# Designing a nanobody against a DUF86 domain-containing protein

Target, a DUF86 domain-containing protein, numbered along the chain: MSKRDDRLLLQDMAEAVDKILRYTEGRSFDQWQGDEFLQDAVIRNFEVIGEACRHLSHALTREHPDIDWGGIRDFRNLLVHEYFGVDATIVWEILSTDLPKLRTRLHELVGR

Starting nanobody, numbered the same way: EVQLVESGGGLVQAGGSLRLSCVASGIKYGLIQAAWYRQPPGNERDWVATIGPAIIEYADSVKGRFTVSRDNAKNTLYLQMNSLEPEDTATYYCWDGIRKIWGQGTLVTVSS

Modelled complex:
């Protein structure tokens, strides 16, 4: 696996966040809960976010303490290690409340 | 059962510091998204700080003085309170944003 600089990793994270928010736009919780294909696509993108986050330099993460970098990695680890899958309600809560704020911060860091 | 137990409250002089803890027990997946609230005597419960999984935020009245953090290995949420003022006097509550449960509260009294 080649090393990627922080900017490319942040771009990967931002693109994955944008995908999650685009895929779920206009959907209700009931529609989300009943759509296993949507859930799988969203969960895969959360895994991309967490994987890219794991490779960020300590210098970058220390510079931006308003982002819970450890929380991002911990959530990815939860998604990877749960044998029966993570409760769709938990994923929905996070994508609905926390993820839009992360999107804003990631785009700022990438230089938007 | 699922419980949140706050501790660390007490009487402190203005300008002093306190560290509150909130230990979660009986939970699956830990404290993914959590917050601190406070209720001043005779008043409504006010938001103080939120952590995770991606973003950390503070109420304007506590920015720069309070720091929220967590240790997921211990299922513990922390609130470091510095430069305390009499207006910080309140019962402080831990909130689990995923499970929508409150702790019992811990009283902080800041004397002038």

The structures and binding effects described here all come from computer prediction, and none has been measured in a laboratory.

## Trial 1: Y29Q

On the matter of Y29Q, binding is predicted to suffer. Tyr29 sits in the binder's CDR1, where it packs on the target's Leu78, Glu82 and Ile90. Gln29 keeps only the contact with Leu78. The likely reason is that glutamine, smaller and without an aromatic ring, covers less of this patch. The starting nanobody remains the parent sequence.

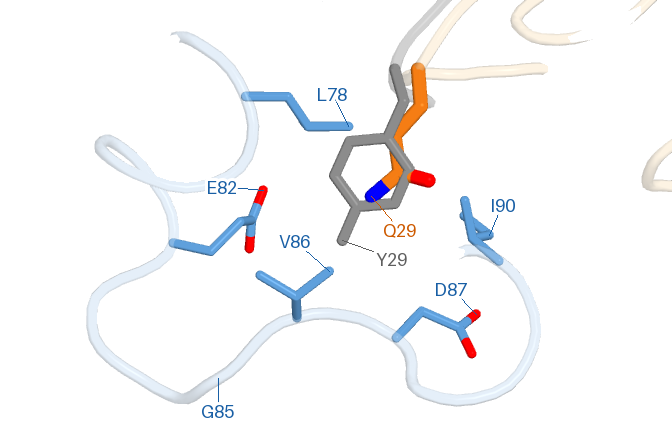
Y29Q beside the target's Leu78, Glu82 and Ile90, with the old side chain in gray, the new one in orange and the target's residues in blue. Here and below, any dashes link polar atoms that lie close in one sampled model; some don't hold up in repeat predictions, and the text doesn't count them.

## Trial 2: P53Q and A54R

Together, P53Q and A54R are expected to weaken binding greatly. Both positions are in the binder's CDR2. In the parent sequence, Pro53 shares a backbone hydrogen bond with the target's Ile72 and packs on Ile94 and Asp98. Ala54 bonds through its backbone to Asp68 and Asp98, and its small side chain packs on Ile72 and Leu102. With both changes, the model cannot place the binder with confidence, so there are no new contacts to read. Arginine is far bulkier than alanine and may not fit at position 54, but the trial cannot separate the two changes. The parent sequence stays the same.

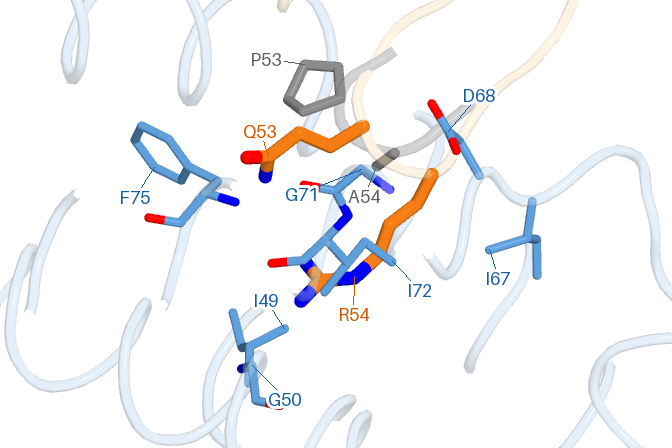
P53Q and A54R, laid onto the earlier design's pose, near the target's Asp68, Ile72 and Phe75.

## Trial 3: Y29H and G52D

The thing to know about the pair Y29H and G52D is that it is predicted to weaken the interaction with the target severely. Tyr29 has the CDR1 contacts described in trial 1. Gly52, in CDR2, makes only marginal contact with the target's Asp68 and Asp98. The changed binder has no reliable predicted placement. One possible reason is size: glycine has no side chain, so any replacement adds bulk close to the target. How much each change contributes is unknown, and the parent sequence is kept.

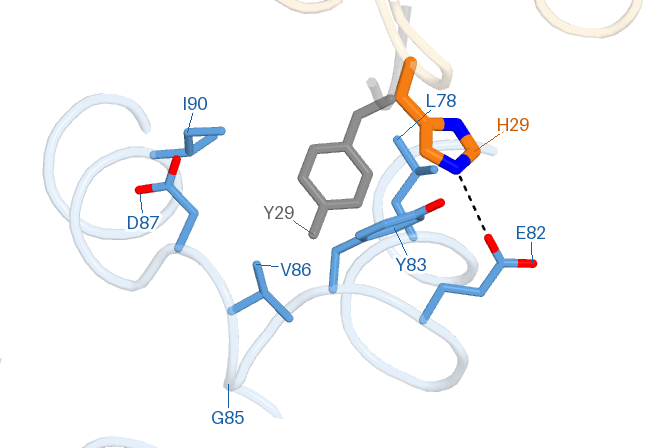
Y29H near the target's Leu78, Glu82, Val86 and Ile90.

## Trial 4: Q33T and A54P

On the matter of Q33T with A54P, binding is predicted to suffer. In CDR1, Gln33 hydrogen-bonds to the target's Thr97, while Thr33 bonds to Asp98 instead. In CDR2, Pro54 keeps the backbone bond with Asp68 and packs on Ile72, Asp98, Lys101 and Leu102, but the backbone bond to Asp98 is gone. Proline has no backbone N–H to offer, which probably accounts for that loss. Next door, the binder's Pro53 also loses its backbone bond with Ile72 and its packing on Ile94 and Asp98. The parent sequence does not change.

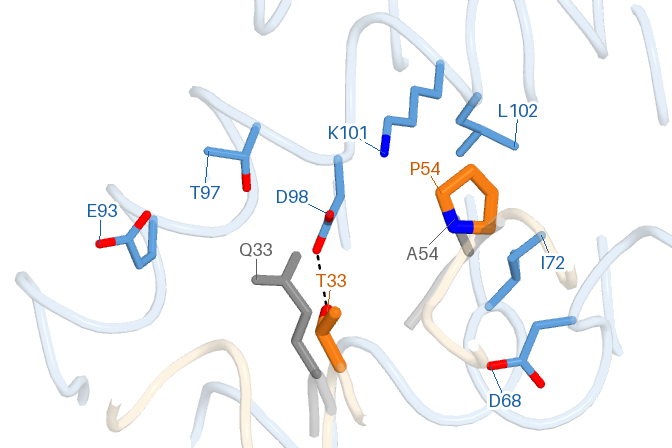
Q33T and A54P near the target's Asp68, Thr97, Asp98 and Leu102.

## Trial 5: P53Y and G97K

Combining P53Y with G97K is expected to improve binding. In CDR2, Tyr53 packs on the target's Phe46, Ile72, Phe75, Ile94, Asp98 and Leu99, a much wider set than Pro53 reached. It gives up the backbone bond with Ile72 and gains one from its own backbone to Asp98. In CDR3, Lys97 touches Glu93 only marginally, as Gly97 did, and the nearby binder residue Lys100 loses its salt bridge with Glu93. The broad aromatic contact of Tyr53 is a plausible source of the gain, though the two changes were not tested apart. Both are carried forward in the new parent sequence.

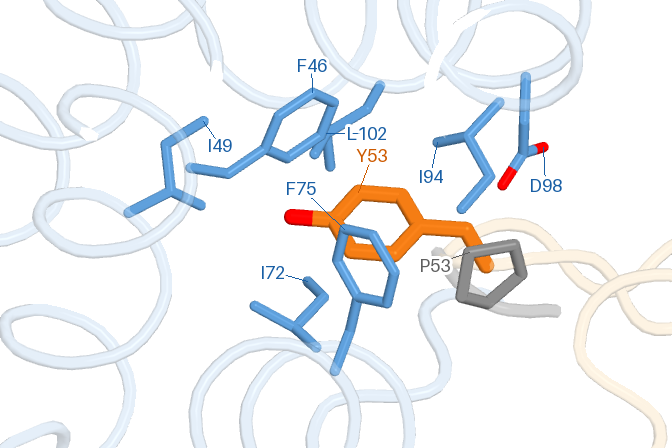
P53Y among the target's Phe46, Ile72, Phe75, Ile94 and Asp98.

## Trial 6: Y29F and Y53N

The thing to know about Y29F plus Y53N is that the pair is predicted to weaken the interaction with the target severely. In the new parent sequence, Tyr29 packs on the target's Leu78, Glu82, Val86, Asp87 and Ile90, and its side chain hydrogen-bonds to the backbone of Asp87. Tyr53 has the broad contacts gained in trial 5. With both changed, no dependable placement is predicted. Phenylalanine lacks the hydroxyl needed for the Asp87 bond, and asparagine lacks an aromatic ring, so either loss could matter. The parent sequence is unchanged.

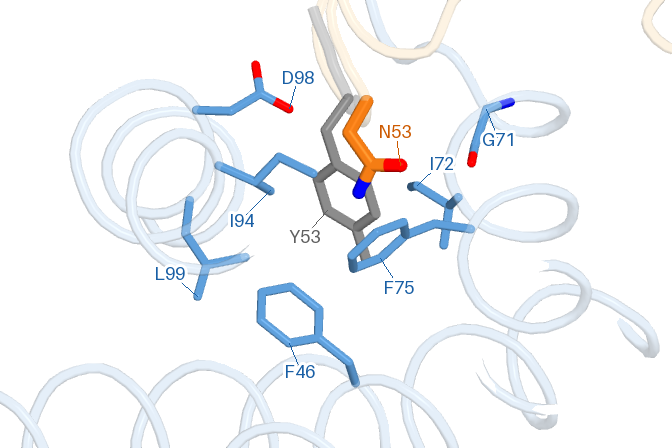
Y53N near the target's Phe46, Ile72, Phe75 and Ile94.

## Trial 7: Y53D

On the matter of Y53D, binding is predicted to suffer badly. This change is made alone in CDR2, so the effect belongs to position 53. Tyr53 lies across the target's Phe46, Ile72, Phe75, Ile94 and Leu99, and beside Asp98. With Asp53, the model no longer settles on a trustworthy placement. Aspartate is small and negatively charged, so it probably suits neither the greasy residues nor the nearby acid. Tyr53 stays in the parent sequence.

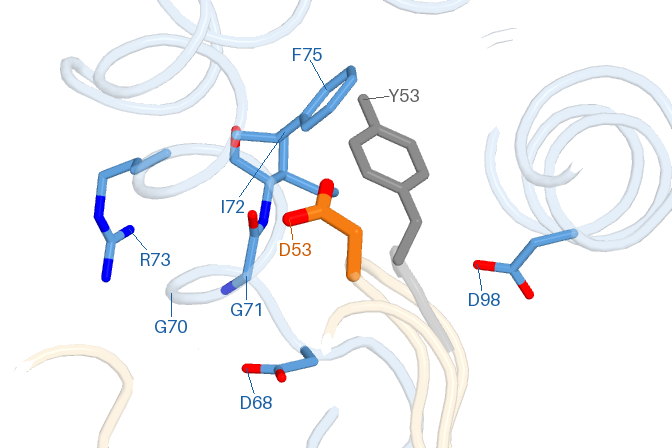
Y53D, laid onto the earlier design's pose, near the target's Ile72, Phe75 and Asp98.

## Trial 8: I32D

I32D is expected to weaken binding greatly. Ile32, in CDR1, packs on the target's Phe75 and Ile94. Asp32 makes only glancing contact with Phe75, Leu78 and Ile90. A short, negatively charged side chain is probably a poor substitute for the packing that isoleucine provides here. The parent sequence keeps Ile32.

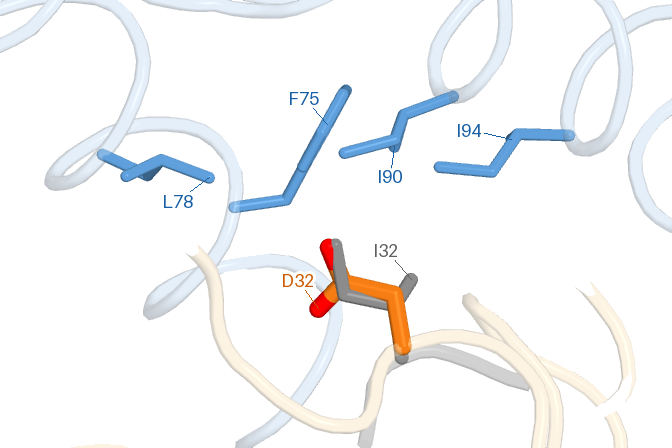
I32D near the target's Phe75, Leu78, Ile90 and Ile94.

## Trial 9: Y53S and K97R

The thing to know about Y53S together with K97R is that the pair is predicted to weaken the interaction with the target severely. Ser53 still packs on the target's Ile94 and keeps a backbone bond to Asp98. It adds a further hydrogen bond to Asp98 and a backbone one with Ile72, but loses the packing on Phe46, Phe75 and Leu99. In CDR3, Arg97 makes no lasting contact. Elsewhere in the binder, Lys28 gains a salt bridge with Glu82 and Gln33 a bond to Asp98, while Ile32 loses Phe75 and Ile55 loses its contacts with Asp98. The new polar contacts probably do not make up for the lost aromatic surface. The parent sequence stands.

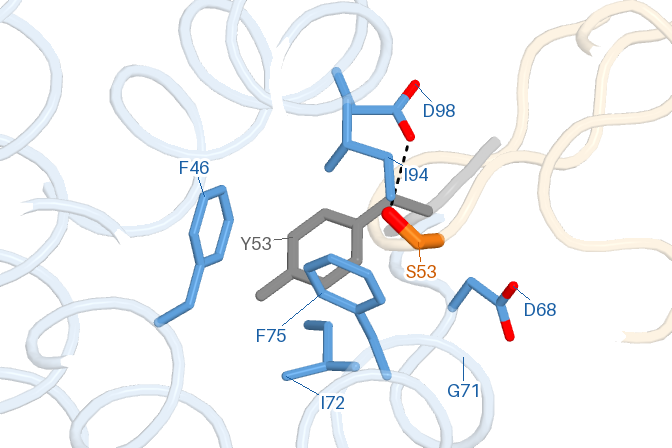
Y53S near the target's Phe46, Ile72, Phe75, Ile94 and Asp98.

## Trial 10: Q33E and Y53P

On the matter of Q33E with Y53P, binding is predicted to suffer badly. In CDR1, Glu33 replaces a residue that hydrogen-bonds to the target's Thr97, and it sits close to Glu93 and Asp98. In CDR2, Pro53 returns to the contacts it had at the start: a backbone bond with Ile72 and packing on Ile94 and Asp98. The binder's Tyr29 also loses Val86, and Ile32 loses Phe75. Repulsion between like charges around Glu33 may add to the loss of tyrosine's wider contact. Neither change is adopted.

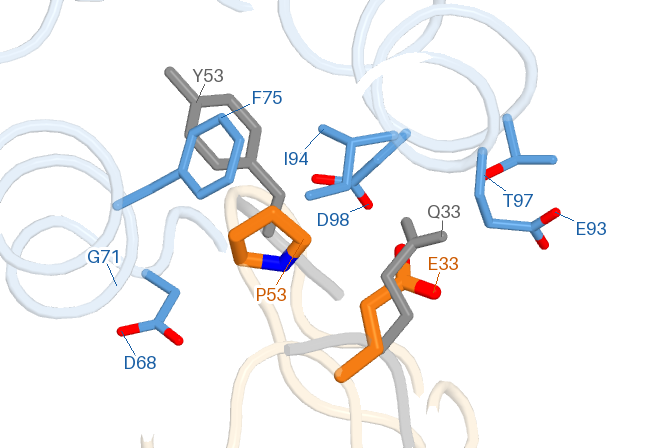
Q33E and Y53P near the target's Phe75, Glu93, Ile94 and Asp98.

## Trial 11: I56T

I56T is expected to weaken binding. Ile56, in CDR2, shares a backbone hydrogen bond with the target's Asp66 and packs on Asp66 and Asp68. Thr56 keeps the backbone bond but loses the packing, while the binder's Lys28 gains a salt bridge with Glu82. Threonine is smaller and less greasy than isoleucine, which probably explains the missing contact. Ile56 is retained.

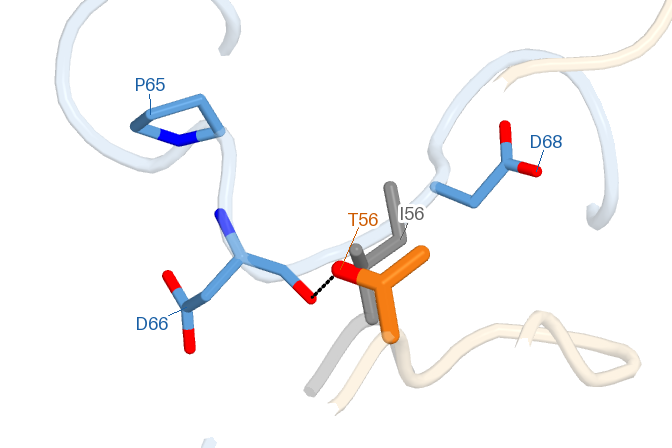
I56T near the target's Pro65, Asp66 and Asp68.

## Trial 12: I32R

The thing to know about I32R is that it is predicted to strengthen the interaction with the target. Arg32, in CDR1, packs on the target's Phe75 and Ile94, just as Ile32 does, so the listed contacts do not explain the gain. Arginine's long side chain can keep the greasy contact, and its positive charge may suit a surface that has acids nearby, but no salt bridge is predicted. The new parent sequence carries Arg32 along with Tyr53 and Lys97.

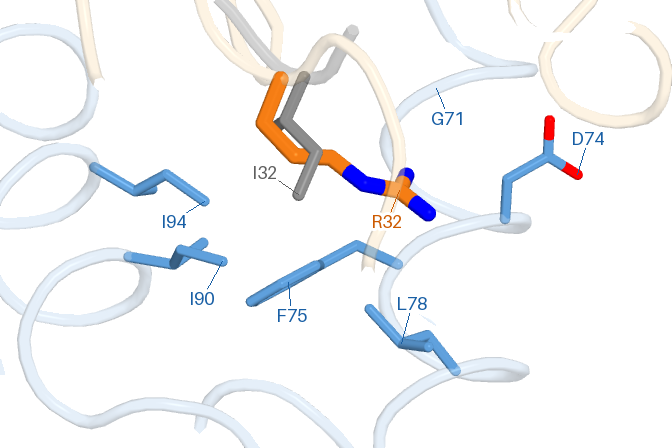
I32R near the target's Asp74, Phe75, Leu78 and Ile94.

## Trial 13: Y53F

On the matter of Y53F, binding is predicted to suffer. Phe53 keeps every listed contact of Tyr53 in CDR2: packing on the target's Phe46, Ile72, Phe75, Ile94, Asp98 and Leu99, and the backbone bond to Asp98. The contacts therefore do not account for the loss. The only chemical difference is tyrosine's hydroxyl, which may favor this partly polar setting. Tyr53 remains.

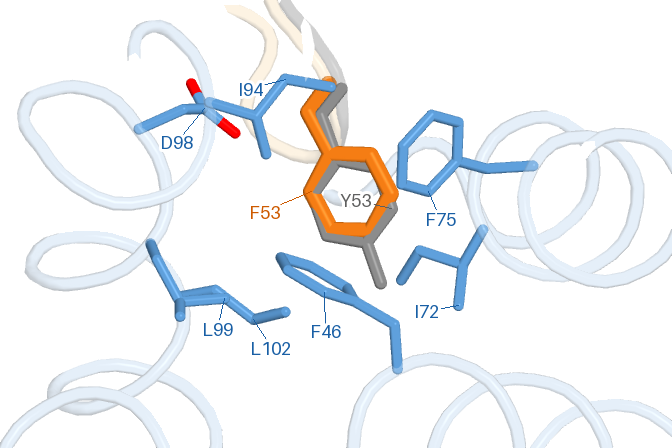
Y53F near the target's Phe46, Phe75, Ile94, Asp98 and Leu99.

## Trial 14: E57Y

E57Y is expected to weaken binding. Glu57, at the end of the CDR2 contacts, packs on the target's Lys101 and forms a salt bridge with it. Tyr57 still packs on Lys101 but has no negative charge, so the salt bridge disappears, a likely reason for the loss. The parent sequence keeps Glu57.

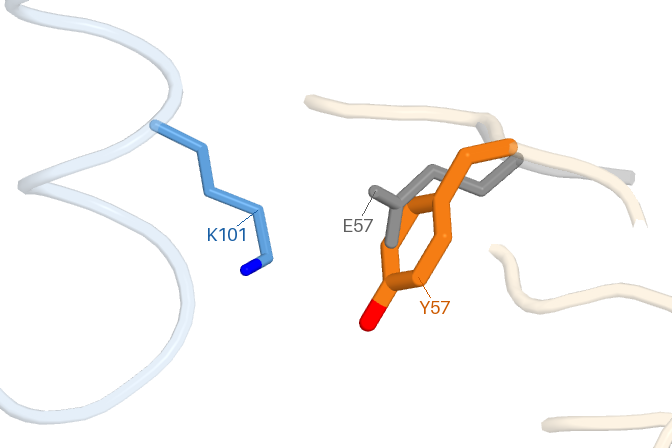
E57Y beside the target's Lys101.

## Trial 15: Q33H and A54H

The thing to know about Q33H combined with A54H is that the pair is predicted to weaken the interaction with the target severely. The parent sequence has Gln33 bonded to the target's Thr97, and Ala54 held by backbone bonds to Asp68 and Asp98 while packing on Ile72 and Leu102. With two histidines, the predicted placement is not reliable. Histidine's extra bulk may be hard to fit at position 54, though the share of each change is unknown. Neither is kept.

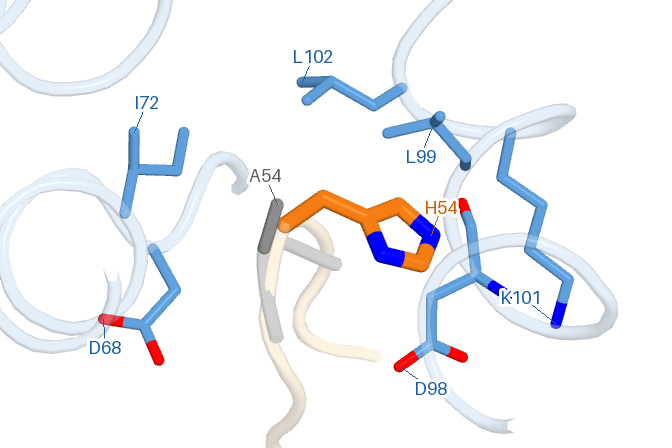
A54H near the target's Asp68, Ile72, Asp98 and Leu102.

## Trial 16: K28N and G52R

On the matter of K28N with G52R, binding is predicted to suffer badly. In the parent sequence, both binder residues have only slight contact with the target: Lys28 in CDR1 with Ile90, and Gly52 in CDR2 with Asp98. The changed binder again lacks a confident placement. Arginine's bulk at a glycine position is a possible cause, but the pair leaves this open. The parent sequence is unchanged.

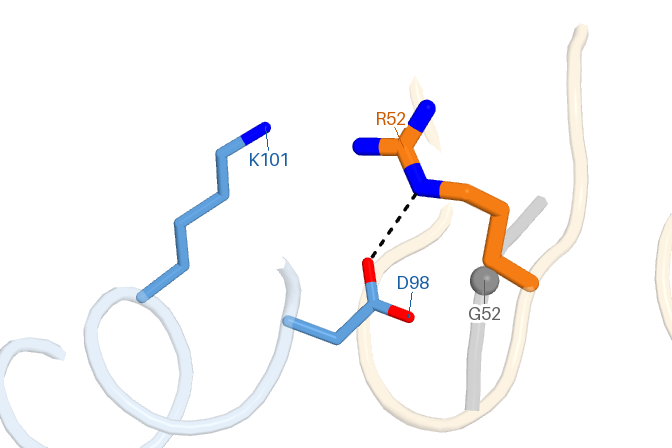
G52R near the target's Asp98 and Lys101.

## The best design

The best design carries I32R, P53Y and G97K, and is predicted to bind far better than the starting nanobody.

Final sequence: EVQLVESGGGLVQAGGSLRLSCVASGIKYGLRQAAWYRQPPGNERDWVATIGYAIIEYADSVKGRFTVSRDNAKNTLYLQMNSLEPEDTATYYCWDKIRKIWGQGTLVTVSS

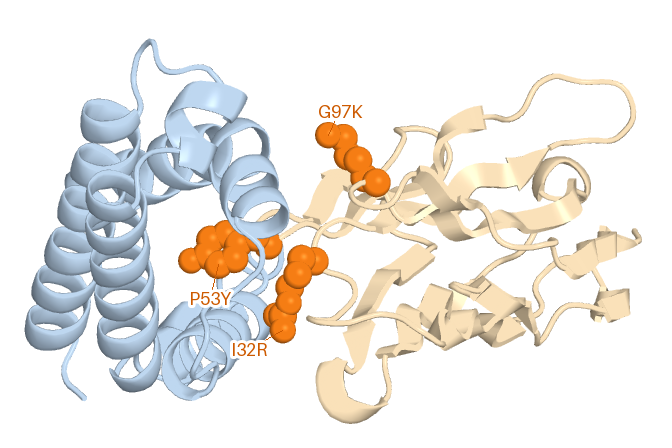
The whole final complex, with the target in pale blue, the binder in pale orange and the changed side chains Arg32, Tyr53 and Lys97 as orange spheres.

## What this target wants from a binder

The predictions favor a large aromatic side chain with a hydroxyl at binder position 53, set among the target's Phe46, Ile72, Phe75, Ile94 and Leu99. Aspartate alone is predicted to do great harm there, and phenylalanine does less well than tyrosine. Asparagine, serine and proline also fare badly, but each was tested alongside another change.

At position 32, the predictions favor a side chain that can pack on Phe75 and Ile94. Arginine does better than isoleucine, and aspartate is one to avoid. Tyrosine suits position 29, where glutamine loses contact; histidine and phenylalanine were tried only in pairs.

Along the rest of CDR2, the favored choices are greasy isoleucine at 56 and negatively charged glutamate at 57, facing Lys101. Small residues, alanine at 54 and glycine at 52, look safest, although every replacement there came with a second change. The same doubt covers Gln33, where threonine, glutamate and histidine all appeared in losing pairs. Lys97 belongs to the best design, but its own contribution is unproven.

The broad lesson is to cover the greasy patch with well-matched side chains, keep the backbone bonds to Asp66, Asp68 and Asp98, and be wary of adding negative charge near Glu93 and Asp98.